Engineer: The target is the S1 motif domain of small ribosomal subunit protein bS1 from Staphylococcus aureus.

Target sequence: NDVIEGVVVRLANFGAFVEIAPGVQGLVHISEIAHKHIGTPGEVLEPGQQVNVKILGIDEENERVSLSIK

Starting minibinder: SPEERAAASARAIKLHQSAAVIYIEMKAGRPLSKREVRRVKARVKRRARRKGGPHPSDEVLDEVFEEVAREVLEELAQ

Folding the sequences together gives this model.
Amino acid sequence: NDVIEGVVVRLANFGAFVEIAPGVQGLVHISEIAHKHIGTPGEVLEPGQQVNVKILGIDEENERVSLSIK
Amino acid sequence: SPEERAAASARAIKLHQSAAVIYIEMKAGRPLSKREVRRVKARVKRRARRKGGPHPSDEVLDEVFEEVAREVLEELAQ
């Protein structure tokens, strides 16, 4: 529910991995990176970039963290 | 250190396992059952280890993610 700060760790064709706390990373799917259509995350993001992310879901049992930058 | 490397590899695999489940759920338009989640995670880990050994690279993990996601989505559509 909350918007928090994270740092882009690395990019992949399908999205961006963002660290939101020490040792805690989540995935921002490419469709969640920008409102406009983009071909790759590198068009708008770079490793080391600070971003504000919204937590879309956390599953403590399975350690899932889904994020959105939009 | 070998302990730090092992821990980092375990975290990277877990991250890709979780990413695959989330991606498949988004594309399928529904949550996966516990059995389905276990199957996806097992496939990601096994394939990552087969292709990249005990410490698969990010490139191997990304490739495995894409392959497993495609395969599982095709299976779910049947």
């Amino acid at each position: 529910n909350d918007v928090i700060e994270g740092v882009v760790v690395r990019l992949a064709n399908f999205g961006a991995f963002v660290e939101i706390a020490p040792g805690v990373q989540g995935l921002v799917h490419i469709s969640e990176i920008a409102h406009k259509h983009i071909g790759t995350p590198g068009e708008v993001l770079e490793p080391g970039q600070q971003v504000n992310v919204k937590i879309l879901g956390i599953d403590e049992e399975n350690e899932r963290v889904s994020l959105s930058i939009k | 250190s070998p302990e730090e490397r092992a821990a980092a590899s375990a975290r990277a695999i877990k991250l890709h396992q979780s990413a695959a489940v989330i991606y498949i759920e988004m594309k399928a338009g529904r949550p996966l059952s516990k059995r389905e989640v276990r199957r996806v995670k097992a496939r990601v880990k096994r394939r990552a280890r087969r292709k990249g050994g005990p410490h698969p690279s990010d490139e191997v993990l990304d490739e495995v993610f894409e392959e497993v996601a495609r395969e599982v989505l095709e299976e779910l559509a049947q």

All structures and binding effects here are computed estimates, untested by experiment.

The first round puts serine in place of binder Asp62, which forms a salt bridge with target Arg10 and rests against target Phe14. What happens?

Analyst: Predicted affinity falls, so the start remains the working design. No reliable pose emerges, but serine probably cannot replace the negative charge facing the arginine.

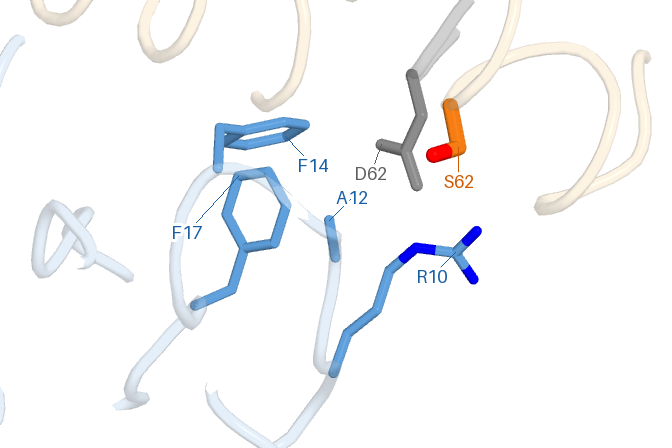
Serine (orange) in place of binder Asp62 (gray), with target Arg10, Ala12, Phe14 and Phe17 in blue. The close-ups each come from a single predicted structure, whose polar contacts are dashed; the text follows the consensus of the predictions, so the two can differ.

Engineer: Binder Glu25 forms a salt bridge with target Arg64. What about leucine in its place?

Analyst: That is predicted to impair binding, and Glu25 stays. The variant's placement is uncertain, though losing the charge pair is a plausible cause.

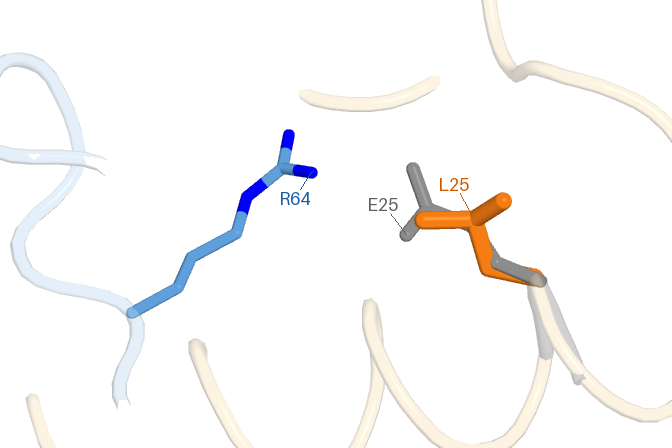
Leucine in place of binder Glu25, overlaid on the earlier pose beside target Arg64.

Engineer: And arginine in place of binder Lys41, which hydrogen-bonds to target Asn62?

Analyst: Predicted affinity is about the same, so lysine remains. Arginine only grazes Asn62. Binder Lys14 gains contact with target Glu63 while binder Glu66 loses target Phe14, and these shifts may offset each other.

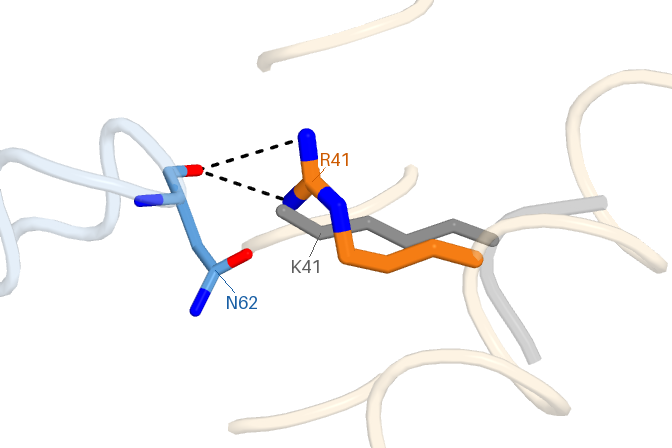
Arginine in place of binder Lys41, with target Asn62.

Engineer: Suppose lysine goes in place of binder Glu25, the partner of target Arg64.

Analyst: Predicted affinity falls, and the swap is dropped. There is no dependable pose to inspect, but a positive side chain would likely repel the arginine that glutamate attracts.

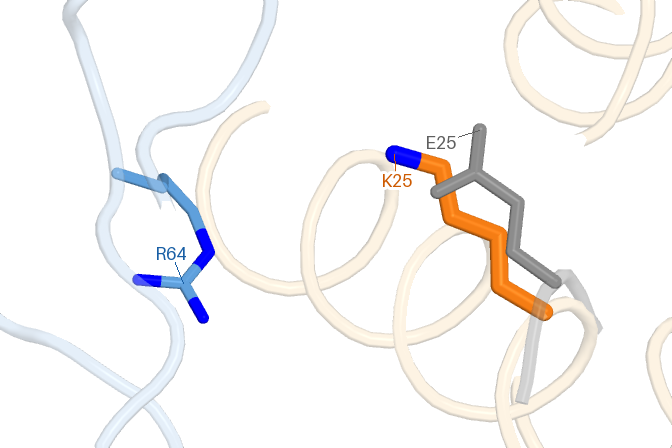
Lysine in place of binder Glu25, with target Arg64.

Engineer: Binder Phe65, on the third helix, lies against target Phe14. How does tyrosine fare in its place?

Analyst: It is predicted to impair binding and is not kept. The bound arrangement is unresolved. Perhaps the added hydroxyl crowds a tight spot or is buried without a hydrogen-bond partner.

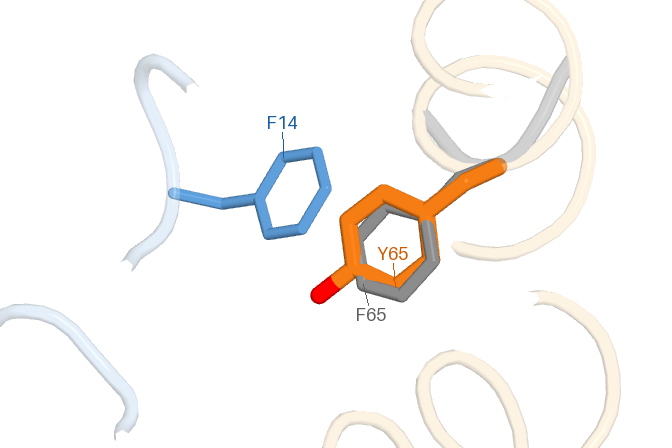
Tyrosine in place of binder Phe65, overlaid on the earlier pose beside target Phe14.

Engineer: This round has alanine in place of binder Asp58, which both leans on target Arg10 and pairs with its charge.

Analyst: Predicted affinity falls, leaving Asp58 in the working design. Alanine may offer the arginine too little contact, though without a trustworthy pose that is conjecture.

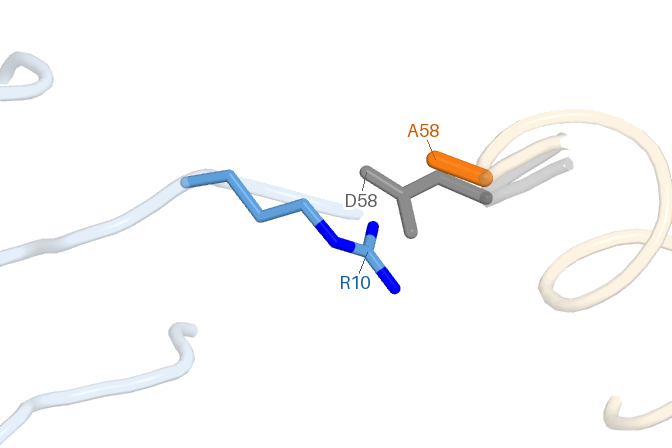
Alanine in place of binder Asp58, with target Arg10.

Engineer: What about valine in place of binder Phe65, against target Phe14?

Analyst: Predicted affinity rises sharply, and this becomes the working design. Valine still touches Phe14. On the binder's first helix, Ala19 shifts from target Leu27 to target Phe17, Ile22 picks up Leu27, and Tyr23 reaches Phe14. A smaller hydrophobic side chain seems to let that helix settle onto the target's aromatic patch.

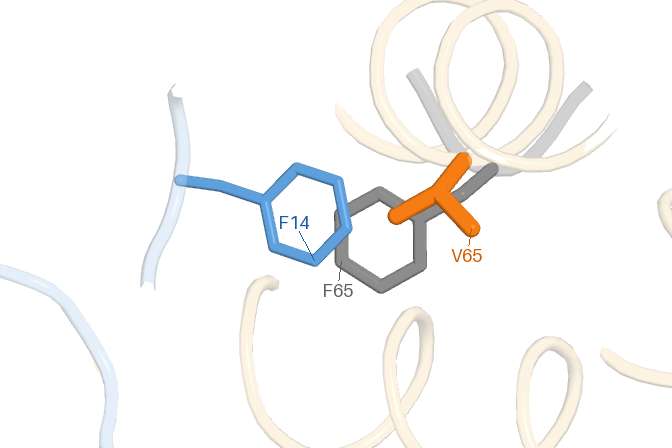
Valine in place of binder Phe65, with target Phe14.

Engineer: Binder Tyr23 now contacts target Phe14 and His29. What does valine do in its place?

Analyst: The swap is predicted to improve binding and is carried forward. Valine keeps both contacts, and the salt bridge from binder Glu25 to target Arg64, which had lapsed, returns. A compact side chain may fit between the two rings more easily.

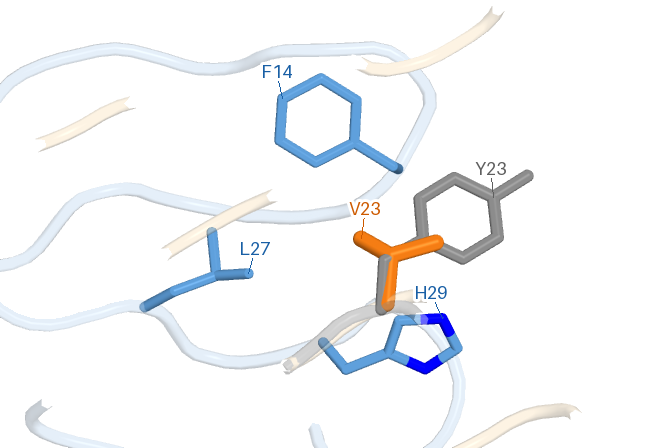
Valine in place of binder Tyr23, with target Phe14, Leu27 and His29.

Engineer: And histidine in place of binder Lys34, a second-helix residue that just brushes target Glu61?

Analyst: Predicted affinity hardly moves, so Lys34 stays. Histidine makes no lasting target contact, suggesting that this peripheral position contributes little.

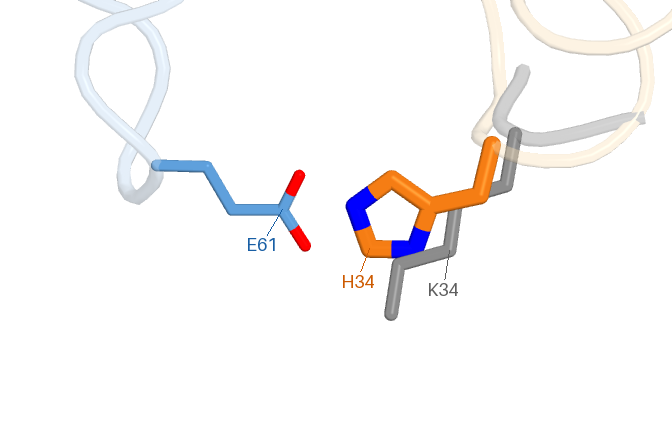
Histidine in place of binder Lys34, with target Glu61.

Engineer: Binder Ser18 hydrogen-bonds to the backbone of target Glu63 and sits against target Arg64. What if asparagine takes its place?

Analyst: Predicted affinity rises, and Asn18 joins the working design. It keeps both interactions and adds a hydrogen bond to the backbone of target Asn62, so its longer amide probably suits this loop better. Binder Lys14 also meets target Glu63 and binder Ala19 meets target Phe14, although binder Glu25 loses its salt bridge.

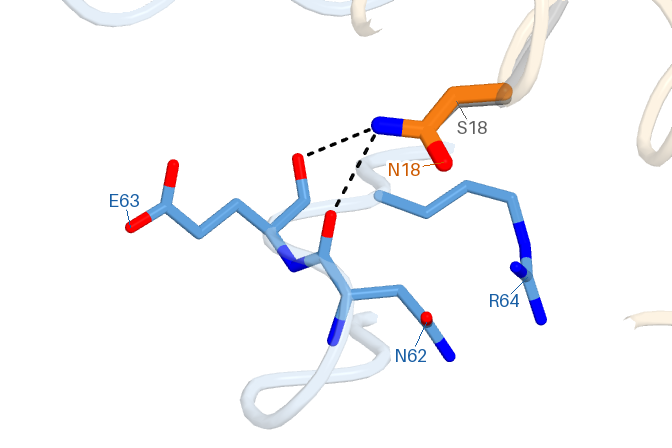
Asparagine in place of binder Ser18, with target Asn62, Glu63 and Arg64.

Engineer: How about serine in place of binder Val23, which touches target Phe14 and His29?

Analyst: Predicted binding is essentially unchanged, and valine is retained. Serine only skims target Phe14, Leu27 and His29. Binder Ala19 gains Leu27, while binder Lys14 and Leu15 lose target Glu63 and Phe17, respectively. The contacts do not explain why this thinner packing is tolerated.

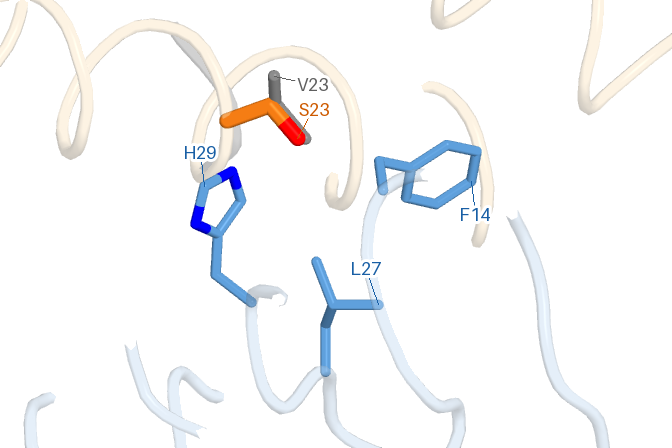
Serine in place of binder Val23, with target Phe14, Leu27 and His29.

Engineer: Take tryptophan in place of binder Asp58, with its packing and salt bridge to target Arg10.

Analyst: Predicted affinity holds level, so aspartate stays. Tryptophan gives up the salt bridge but still lies against the arginine, where its broad ring may compensate.

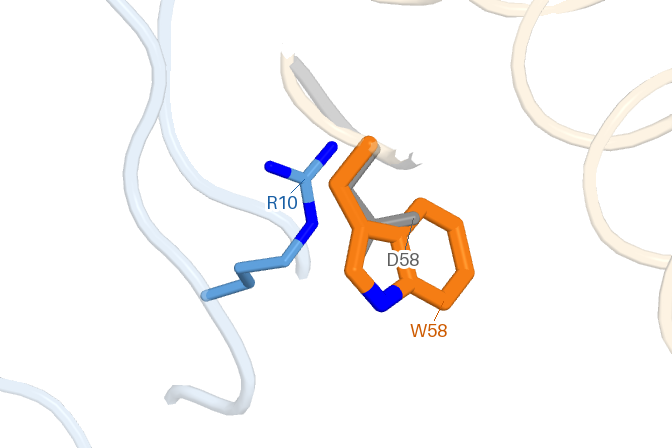
Tryptophan in place of binder Asp58, with target Arg10.

Engineer: Binder Lys41 still hydrogen-bonds to target Asn62. What does arginine in its place do in the current working design?

Analyst: It makes little difference to predicted affinity and is not adopted. This time arginine both hydrogen-bonds to Asn62 and nestles against it. Binder Glu25 regains its bridge to target Arg64, but binder Lys14 loses target Glu63, possibly an even trade.

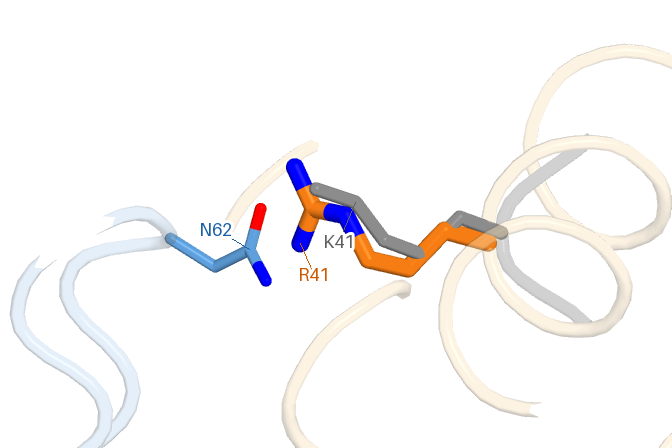
Arginine in place of binder Lys41, with target Asn62.

Engineer: And proline in place of binder Asp58, the charge partner of target Arg10?

Analyst: Binding is predicted to be much the same, and Asp58 remains. Proline also keeps contact with the arginine. Contact may therefore matter more than charge here, although alanine appeared in an earlier design, which blurs the comparison.

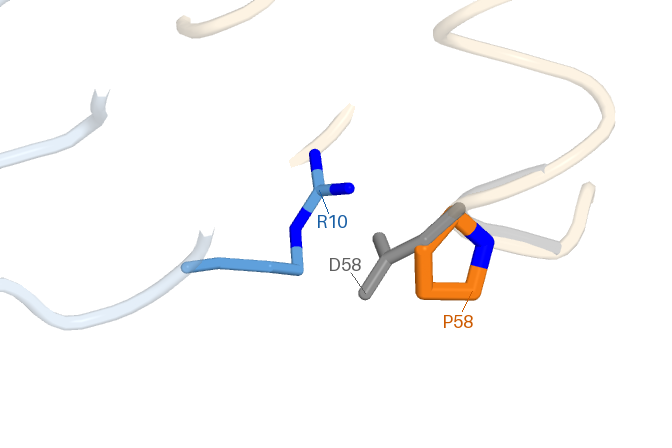
Proline in place of binder Asp58, with target Arg10.

Engineer: This round puts tyrosine in place of binder Asn18, which bonds to the backbone of target Asn62 and Glu63 and touches target Arg64.

Analyst: Predicted affinity falls steeply, so asparagine stays. Tyrosine keeps the Arg64 contact but makes neither backbone bond. Binder Ala19, Val21 and Lys41 also lose their interactions with target Phe14, Arg64 and Asn62, respectively. The bulky ring probably pushes the binder away from the loop.

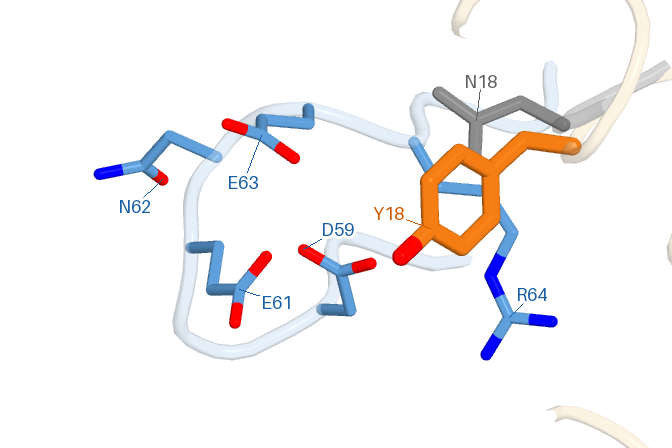
Tyrosine in place of binder Asn18, with target Asp59, Glu61, Asn62, Glu63 and Arg64.

Engineer: Binder Met26 rests on target His29 and Glu32. What about asparagine in its place?

Analyst: There is no clear change in predicted affinity, and methionine is kept. Asparagine touches His29 and hydrogen-bonds to it and to target Ser31, but the Glu32 contact goes, as does that of binder Lys14 with target Glu63. The new bonds may merely repay the lost packing and the cost of shedding water.

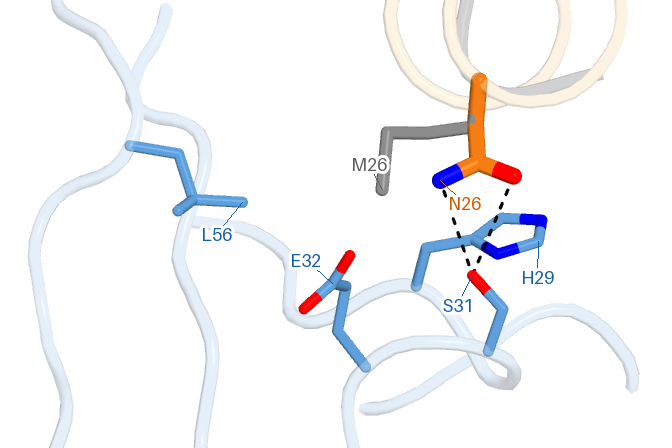
Asparagine in place of binder Met26, with target His29, Ser31, Glu32 and Leu56.

Engineer: What follows from aspartate in place of binder Glu66, which hydrogen-bonds to target Asn13?

Analyst: Predicted affinity stays about level, so Glu66 remains. The shorter side chain scarcely reaches target Asn13 and Phe14, suggesting that the hydrogen bond is worth little.

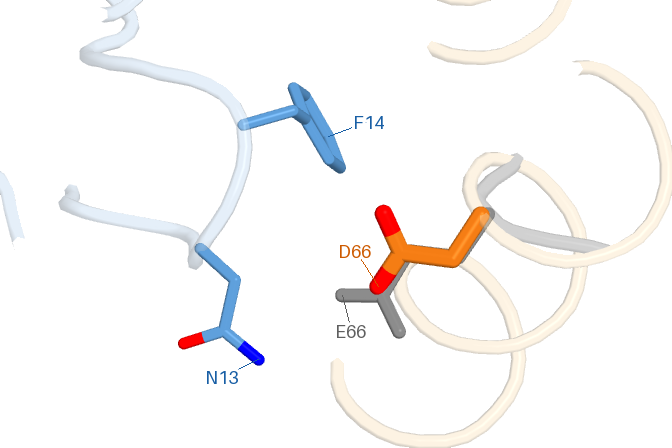
Aspartate in place of binder Glu66, with target Asn13 and Phe14.

Engineer: And lysine in place of binder Asp62, which pairs with target Arg10 and contacts target Phe14?

Analyst: That is predicted to impair binding severely, and aspartate stays. No convincing pose is found. Lysine likely turns attraction to Arg10 into repulsion, consistent with a larger setback than neutral serine causes.

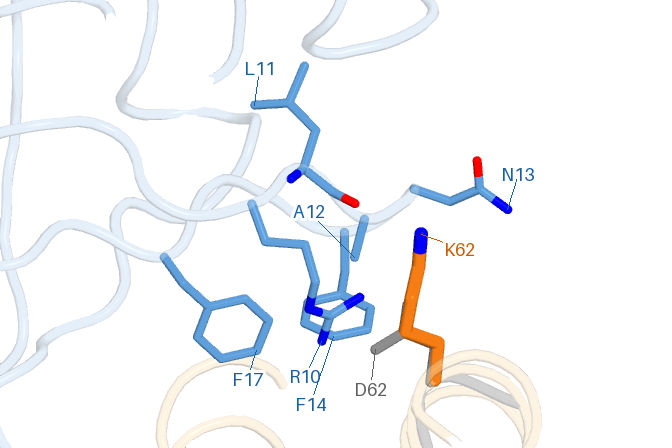
Lysine in place of binder Asp62, overlaid on the earlier pose near target Arg10, Asn13, Phe14 and Phe17.

Engineer: Which design comes out best overall?

Analyst: The one with valine in place of Phe65, valine in place of Tyr23 and asparagine in place of Ser18. Its predicted affinity is far above that of the start, and its interface is modeled with confidence.

Its sequence is: SPEERAAASARAIKLHQNAAVIVIEMKAGRPLSKREVRRVKARVKRRARRKGGPHPSDEVLDEVVEEVAREVLEELAQ

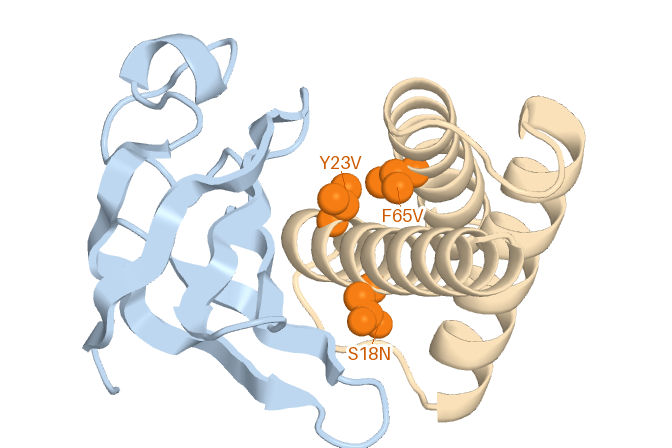
The final complex, with the target pale blue, the binder pale orange, and binder Asn18, Val23 and Val65 as orange spheres.

Engineer: So what does this target want from a binder?

Analyst: The predictions favor compact, mostly hydrophobic packing over target Phe14, Phe17, Leu27 and His29, supplied by binder Leu15, Ala19, Ile22, Val23, Met26 and Val65. Valine is preferred to the aromatic residues tried at binder positions 65 and 23, and serine also serves at 23.

Around that patch, they favor aspartate at binder position 62, facing target Arg10, which binder His16 also hydrogen-bonds. Binder position 58 seems to need a side chain that touches the same arginine. Asparagine at binder position 18 suits the backbone of target Asn62 and Glu63. Glutamate is preferred at binder position 25, near target Arg64, although the best design lacks that salt bridge. Binder positions 26, 34, 41 and 66 tolerate the swaps tried.

The predictions argue against giving the binder a bulky ring at 18 or 65, alanine at 58, or a neutral or positive replacement for the acids at 25 and 62.